# A minibinder against pyridoxamine 5'-phosphate oxidase

The starting design was a 78-residue minibinder that rested its first and third helices against a bacterial pyridoxamine 5'-phosphate oxidase. All structures and binding effects described here were computed, not measured.

Target sequence: MNEVVQFLNESPIVYFSTIGVDGKPKVRPFQFMLAEEGKVFFCTSNQKDVFSEIEKNKNIELCTMNSKNEWIRINGKVVFSNDMKIKEKVLNSSELVKNIYKSADNKIFEVFYIDDAKATIYDFSGNPPRKYTF

Starting binder: NEEDTGEGPPSEKIKRKLRILIKILVEILSEGERKGEPEAKAFARARKAARKFAKKNGVAMKRAERLWAYVVMVHYNV

Co-folded model of the target and the binder:
């Protein structure tokens, strides 16, 4: 878990894949926002296609690479949070997100974490990939 | 020295200017979205604004363009 959070803090732009409403793979960049209570948090607008995709199928996988030629894959199930304390933390963690949504009670602002998460970190060391669950 | 090279972390003065640029870029993209502007056109209009801002305010061109790309990515995907 600590290594996963460190990875995401250093490389917060991740390539986030979903199952489209048409059953086909979809992927786009997302931003890791923060870790809290052993969960990794993201946000999106409920007006975007990705939100509808996640509502239909909560299974996701993300991937990103850092500057050290390591990469991480995380899969799990999206859980949306209605906890206003967490939503405020997420909103205030980024000047850009704050400018987009303005307040944590904005009706289109959705915050989520990945449940049943399995993370694998790869490198070129020749050692087995490092695996975490959370 | 006060000149922004675009290398390394920005100075506090440059950070303040970047926060202003964020607001400008979000407004451009939000207005385009409300008006149904094609994404490619909105991206270009925002990029032009970022480049103009950089020249006027002493922000390195590559730093302004990196911010533009980041803002576009977040605005349309997050």

On binder helix 1, Arg19, Ile22 and Val26 lay along a helical patch of the target formed by Glu95, Leu96, Asn99 and Ile100. From helix 3, Tyr70, Val71 and Val74 gathered around target Leu96, and Tyr70 also hydrogen-bonded to target Gln31. Binder His75 leaned on target Ile100, while binder Met73 and Asn77 covered the target's strand residues Ile13, Arg28 and Pro29. The binder's terminal Val78 sat against target Phe30 and Cys43.

Each design was built on, and compared with, the best one so far, called the template.

## Helix 1 and the target's strands

The predicted affinity of the Arg19→Ile variant, set against the template, came out about even. Isoleucine lay against target Glu95 as arginine had, although binder Ile22 lost its contact there. A positive charge at position 19 appeared dispensable.

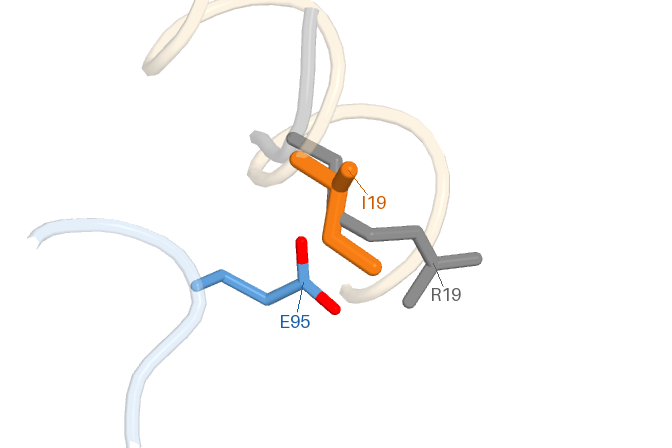
Arg19→Ile beside target Glu95, with the old side chain in gray, the new one in orange and the target in blue. Dashes in these pictures mark polar contacts in a single prediction; a bond that most other predictions lack is treated as absent in the text.

Under Lys23→Thr + Met73→Leu, the modelled interaction with the target was essentially unaffected. Lys23 had only grazed target Glu95 and Asn99, whereas threonine hydrogen-bonded to Asn99. Leucine, nonpolar like methionine, kept the contacts with target Ile13 and Pro29. The pair was not carried forward.

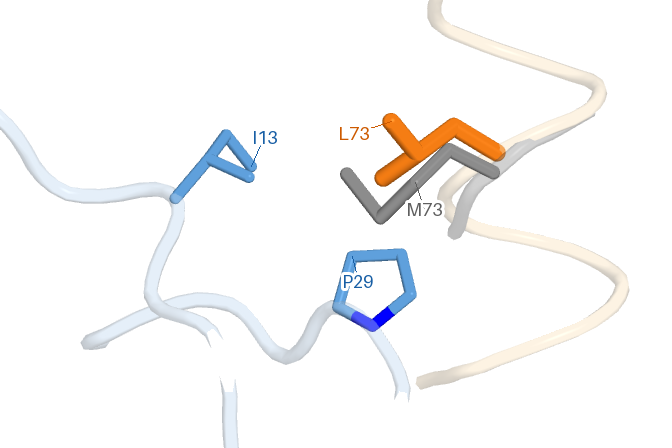
Met73→Leu with target Ile13 and Pro29.

Once Arg19→Asn was introduced, the binder was predicted to be neither tighter nor weaker. The short, neutral amide still reached target Glu95, suggesting that this contact asked little of the side chain.

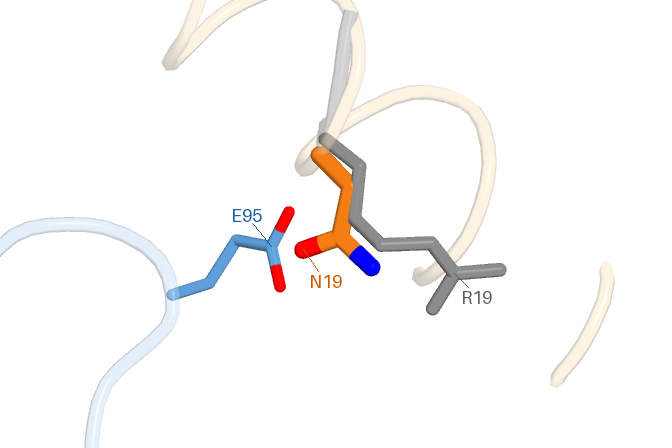
Arg19→Asn next to target Glu95.

## The binder's C-terminal end

Val78→His, compared with the template, was predicted to preserve affinity. Histidine stayed on target Phe30, added Gln31 and hydrogen-bonded to the backbone of Gln31 and Cys43, but gave up the packing against Cys43 and the backbone bond to target Tyr101. Binder Glu33 also gained a salt bridge with target Lys48. Gains and losses may have cancelled, and valine stayed.

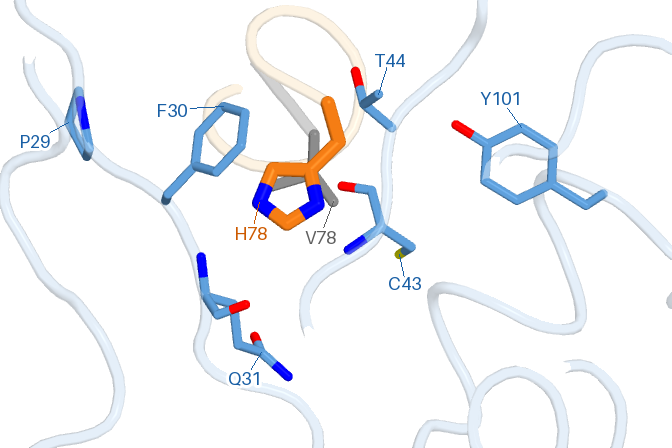
Val78→His among target Phe30, Gln31, Cys43 and Tyr101.

Per the model, Asn77→Asp probably impaired recognition of the target. Asparagine had rested on target Arg28 and Pro29. An acid might seem a good partner for that arginine, but the variant could not be placed reliably, so no contacts were available to explain the loss.

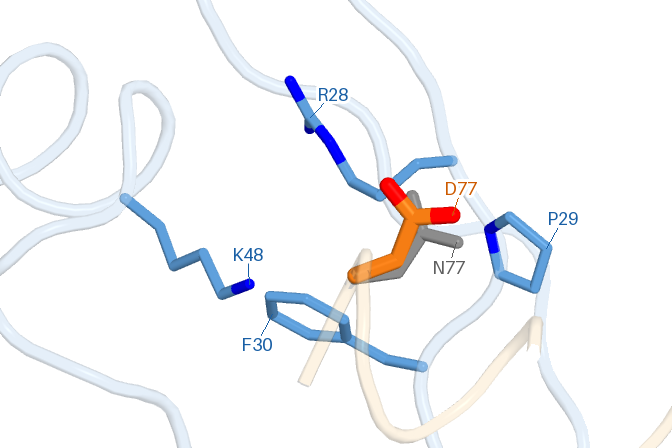
Asn77→Asp with target Arg28, Pro29, Phe30 and Lys48.

The next design carried His75→Trp and was predicted to bind far more tightly than the template. Both residues lay on target Ile100 and bonded through their backbone to target Lys48. The larger indole plausibly covered the nonpolar isoleucine better, and it may have settled the chain end, since the backbone of binder Val78 gained hydrogen bonds to target Thr44 and Ser45. This design became the template.

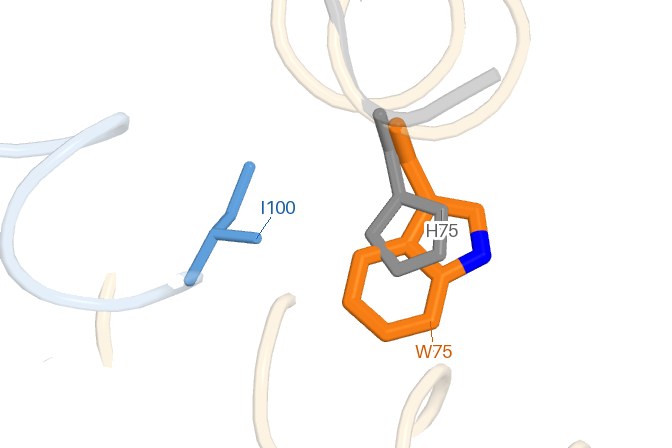
His75→Trp against target Ile100.

## Around the target's helical patch and Lys48

For Ile22→Arg, computed affinity came out far behind that of the template. Isoleucine had fitted against target Glu95, Leu96 and Asn99. Arginine kept the first two and formed a salt bridge with Glu95, but left Asn99. The ion pair apparently could not make up for replacing a compact hydrophobic group beside Leu96 with a long, charged one.

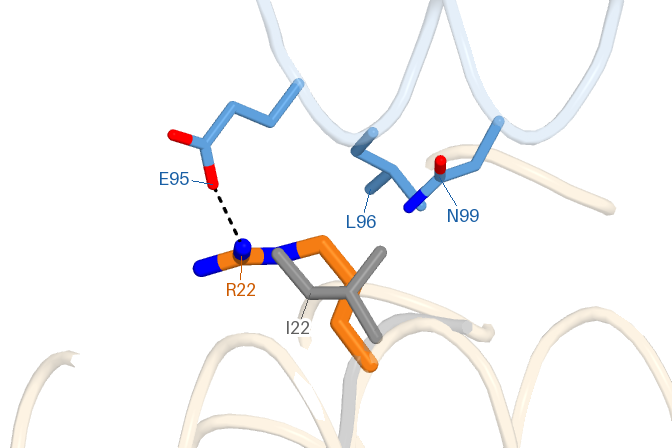
Ile22→Arg facing target Glu95, Leu96 and Asn99.

With Tyr76→Lys, interaction with the target was predicted to be favoured. The tyrosine's backbone had hydrogen-bonded to target Lys48, which the new lysine hardly reached, and binder Asn77 lost contact with target Pro29. These changes did not explain the gain. Lys76 joined Trp75 in the template.

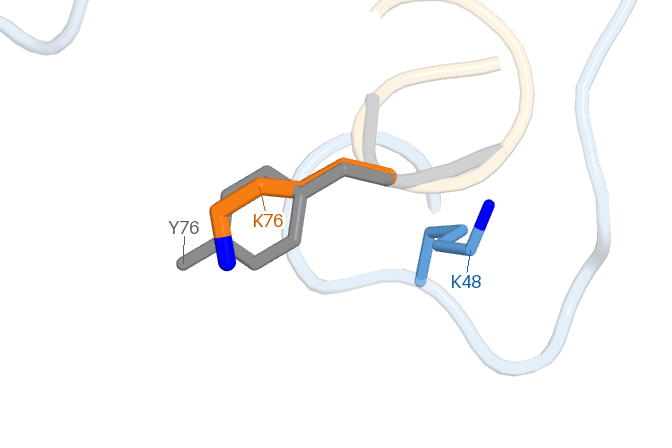
Tyr76→Lys near target Lys48.

Once Lys23→Arg + Val26→Leu was introduced, the binder became much weaker in the model. Arg23 formed a salt bridge with target Glu95, Leu26 added target Leu96 to valine's contacts with Asn99 and Ile100, and binder Asn77 reached target Phe30. However, binder Ile22 came away from the helical patch altogether. The bulkier leucine may have crowded it out, though neither substitution was tested alone.

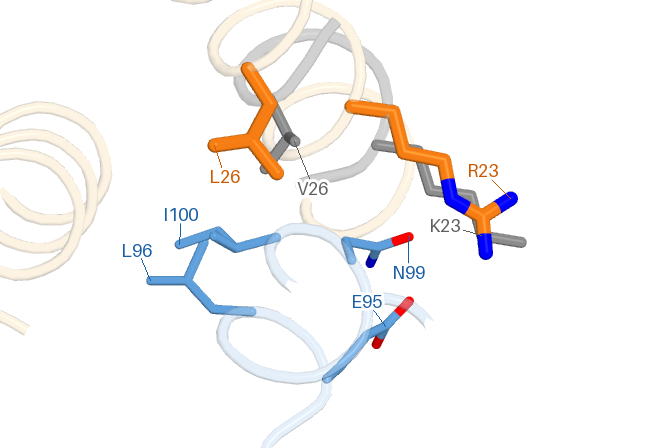
Lys23→Arg + Val26→Leu along target Glu95, Leu96, Asn99 and Ile100.

Val74→Leu + Lys76→His was expected to leave affinity about where the template had it. Leucine extended beyond target Leu96 to Ile13, Pro29, Phe30 and Gln31, while histidine, like lysine, only brushed target Lys48. Binder Asn77 gained contacts with target Phe30 and Thr44, but binder Val78 traded target Phe30 and Cys43 for Ile100, and binder Ile22 left target Asn99. The packing seemed merely redistributed, and the template stood.

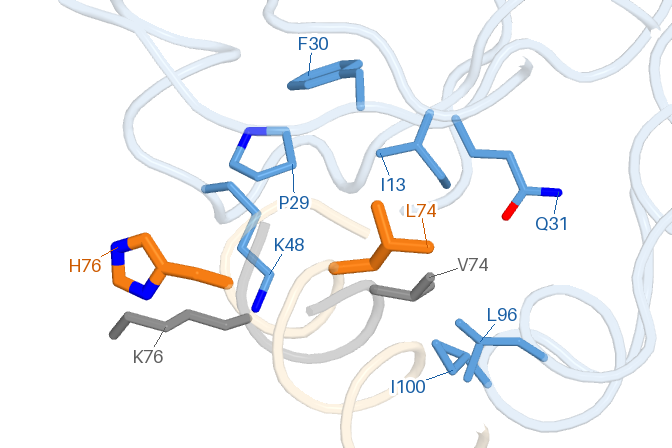
Val74→Leu + Lys76→His with target Ile13, Pro29, Phe30, Gln31, Lys48 and Leu96.

Arg19→Ile, tried again on the template containing Trp75 and Lys76, probably left recognition intact, according to the model. Either side chain rested on target Glu95, and arginine was retained.

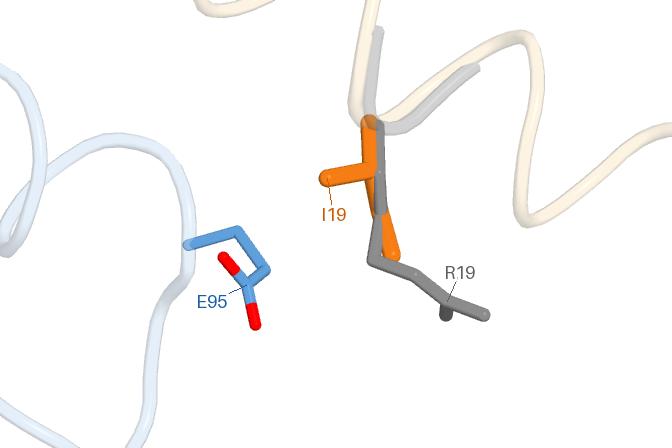
Arg19→Ile alongside target Glu95.

Arg19→Lys + Ser30→Asp was evaluated next and gave a binder predicted to be tighter than the template. Lysine kept arginine's contact with target Glu95, and neither residue at binder position 30 touched the target consistently. Farther away, the backbone of binder Lys76 gained a hydrogen bond to target Lys48. The effect may have been indirect and could not be assigned to either substitution. Both entered the template.

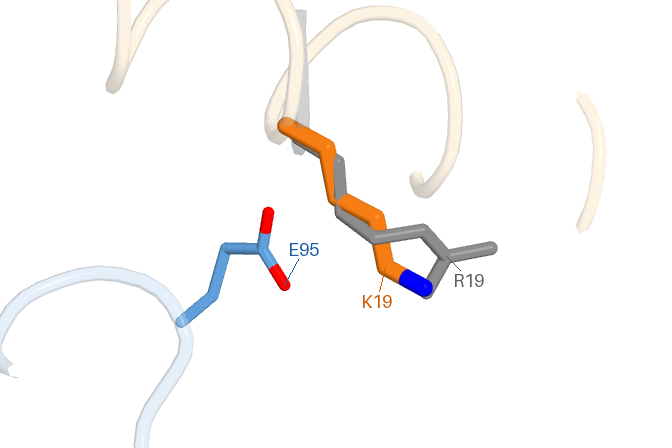
Arg19→Lys beside target Glu95.

## The nonpolar surface between the target's strands and helical patch

The modelled affinity of the Val74→Glu variant fell far behind the template's. Glutamate still met target Leu96, as valine had, but brought a carboxylate against a hydrocarbon side chain. The likely cost was stripping water from a charge that gained no partner.

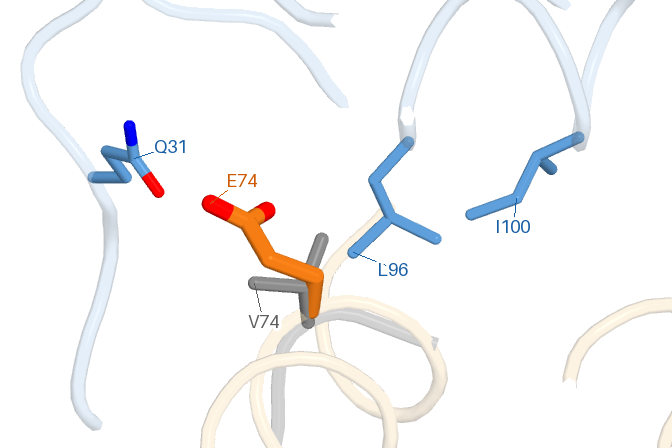
Val74→Glu among target Gln31, Leu96 and Ile100.

Under Val26→Ala + Val78→Ile, the computed interaction was strongly disfavoured. Alanine lost valine's contact with target Ile100 and scarcely reached Asn99, which binder Ile22 also left. Ile78 kept the terminal valine's contacts and added target Gln31. That pointed to lost packing at position 26 as the likelier cause, although the pair was never separated.

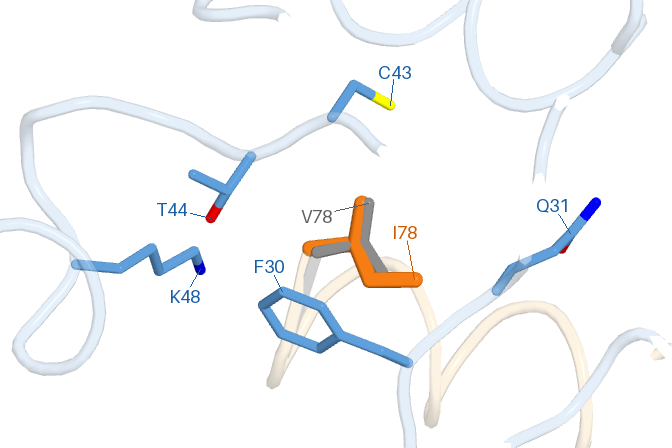
Val78→Ile with target Phe30, Gln31, Cys43, Thr44 and Lys48.

With Tyr70→Lys in place, the binder was predicted to become weaker. In the template, the ring lay against target Ile13, Gln31 and Leu96 and hydrogen-bonded to Gln31. Lysine only skimmed these residues, although binder Val74 picked up target Ile100. A thin, charged chain seemed a poor replacement for the broad ring.

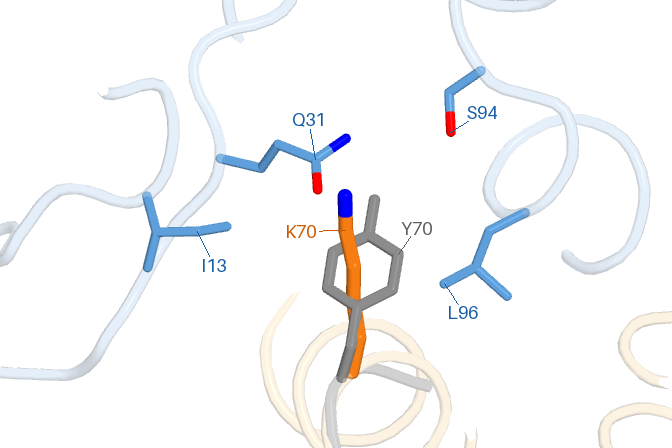
Tyr70→Lys facing target Ile13, Gln31, Ser94 and Leu96.

Tyr70→Phe, compared with the template, was predicted to reduce affinity. Phenylalanine preserved the packing against target Ile13, Gln31 and Leu96 but lost the hydrogen bond to Gln31. Because the two residues differ only by a hydroxyl, this suggested that the bond itself contributed.

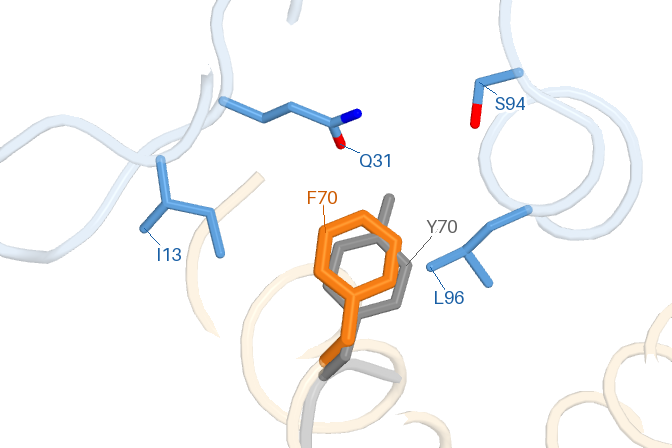
Tyr70→Phe with target Ile13, Gln31, Ser94 and Leu96.

In the model, Met73→Val probably left recognition of the target unchanged. The shorter valine kept target Pro29 but no longer reached Ile13, so that contact appeared expendable. Methionine remained in the template.

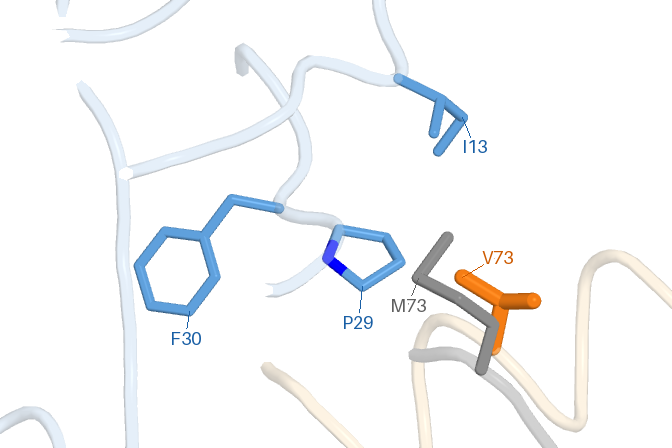
Met73→Val near target Ile13, Pro29 and Phe30.

The design with Lys19→His + Val74→Trp was computed to be a looser binder than the template. Histidine kept the contact with target Glu95. Tryptophan reached beyond target Leu96 to Gln31, Cys43 and Val97 and hydrogen-bonded to Gln31, but binder Tyr70 and Met73 lost target Ile13, and binder Val78 lost target Cys43. Given the earlier tolerance at position 19, crowding by the indole was the more plausible cause, though it was not isolated.

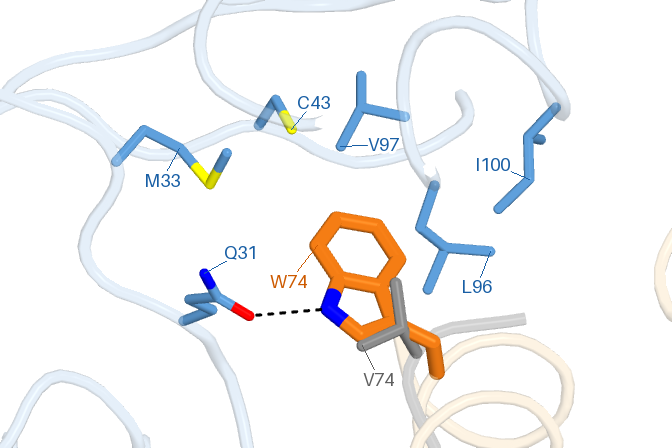
Val74→Trp among target Gln31, Cys43, Leu96 and Val97.

## The whole interface

The best design overall carried Arg19→Lys + Ser30→Asp + His75→Trp + Tyr76→Lys. It was predicted to bind far better than the starting design, and its interface was modelled with confidence.

Final binder: NEEDTGEGPPSEKIKRKLKILIKILVEILDEGERKGEPEAKAFARARKAARKFAKKNGVAMKRAERLWAYVVMVWKNV

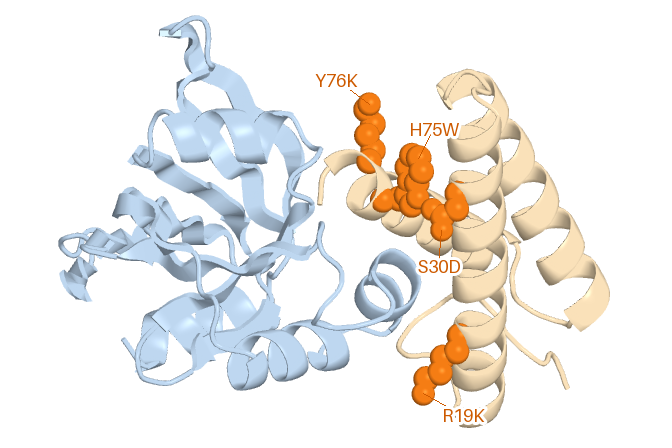
The final complex, with the target in pale blue, the binder in pale orange and the side chains that differ from the start as orange spheres.

The predictions favoured closely fitted hydrophobic side chains over target Leu96 and Ile100. On the binder, that meant tryptophan at 75, the only single substitution to give a large gain, with isoleucine at 22 and valine at 26 and 74. Position 26 was varied only in pairs, and leucine at 74 was tolerated in a pair. Binder Val71 also touched Leu96 but was never varied.

Toward the target's strands, the predictions favoured tyrosine at binder position 70, with its hydrogen bond to target Gln31, and asparagine over aspartate at 77. Binder Val78 covered target Phe30 and Cys43 while its backbone bonded to Thr44, Ser45 and Tyr101, though histidine did about as well in the starting design. Lysine was preferred to tyrosine at 76, and Lys19 with Asp30 was favoured as a pair. Positions 19 and 73 otherwise left room for choice.

The changes to avoid, on these predictions, were arginine at 22, an acid at 74 or 77, loss of the hydroxyl at 70, and probably a size change at 26 or a very bulky residue at 74. New salt bridges and hydrogen bonds did not rescue designs that disturbed the existing packing.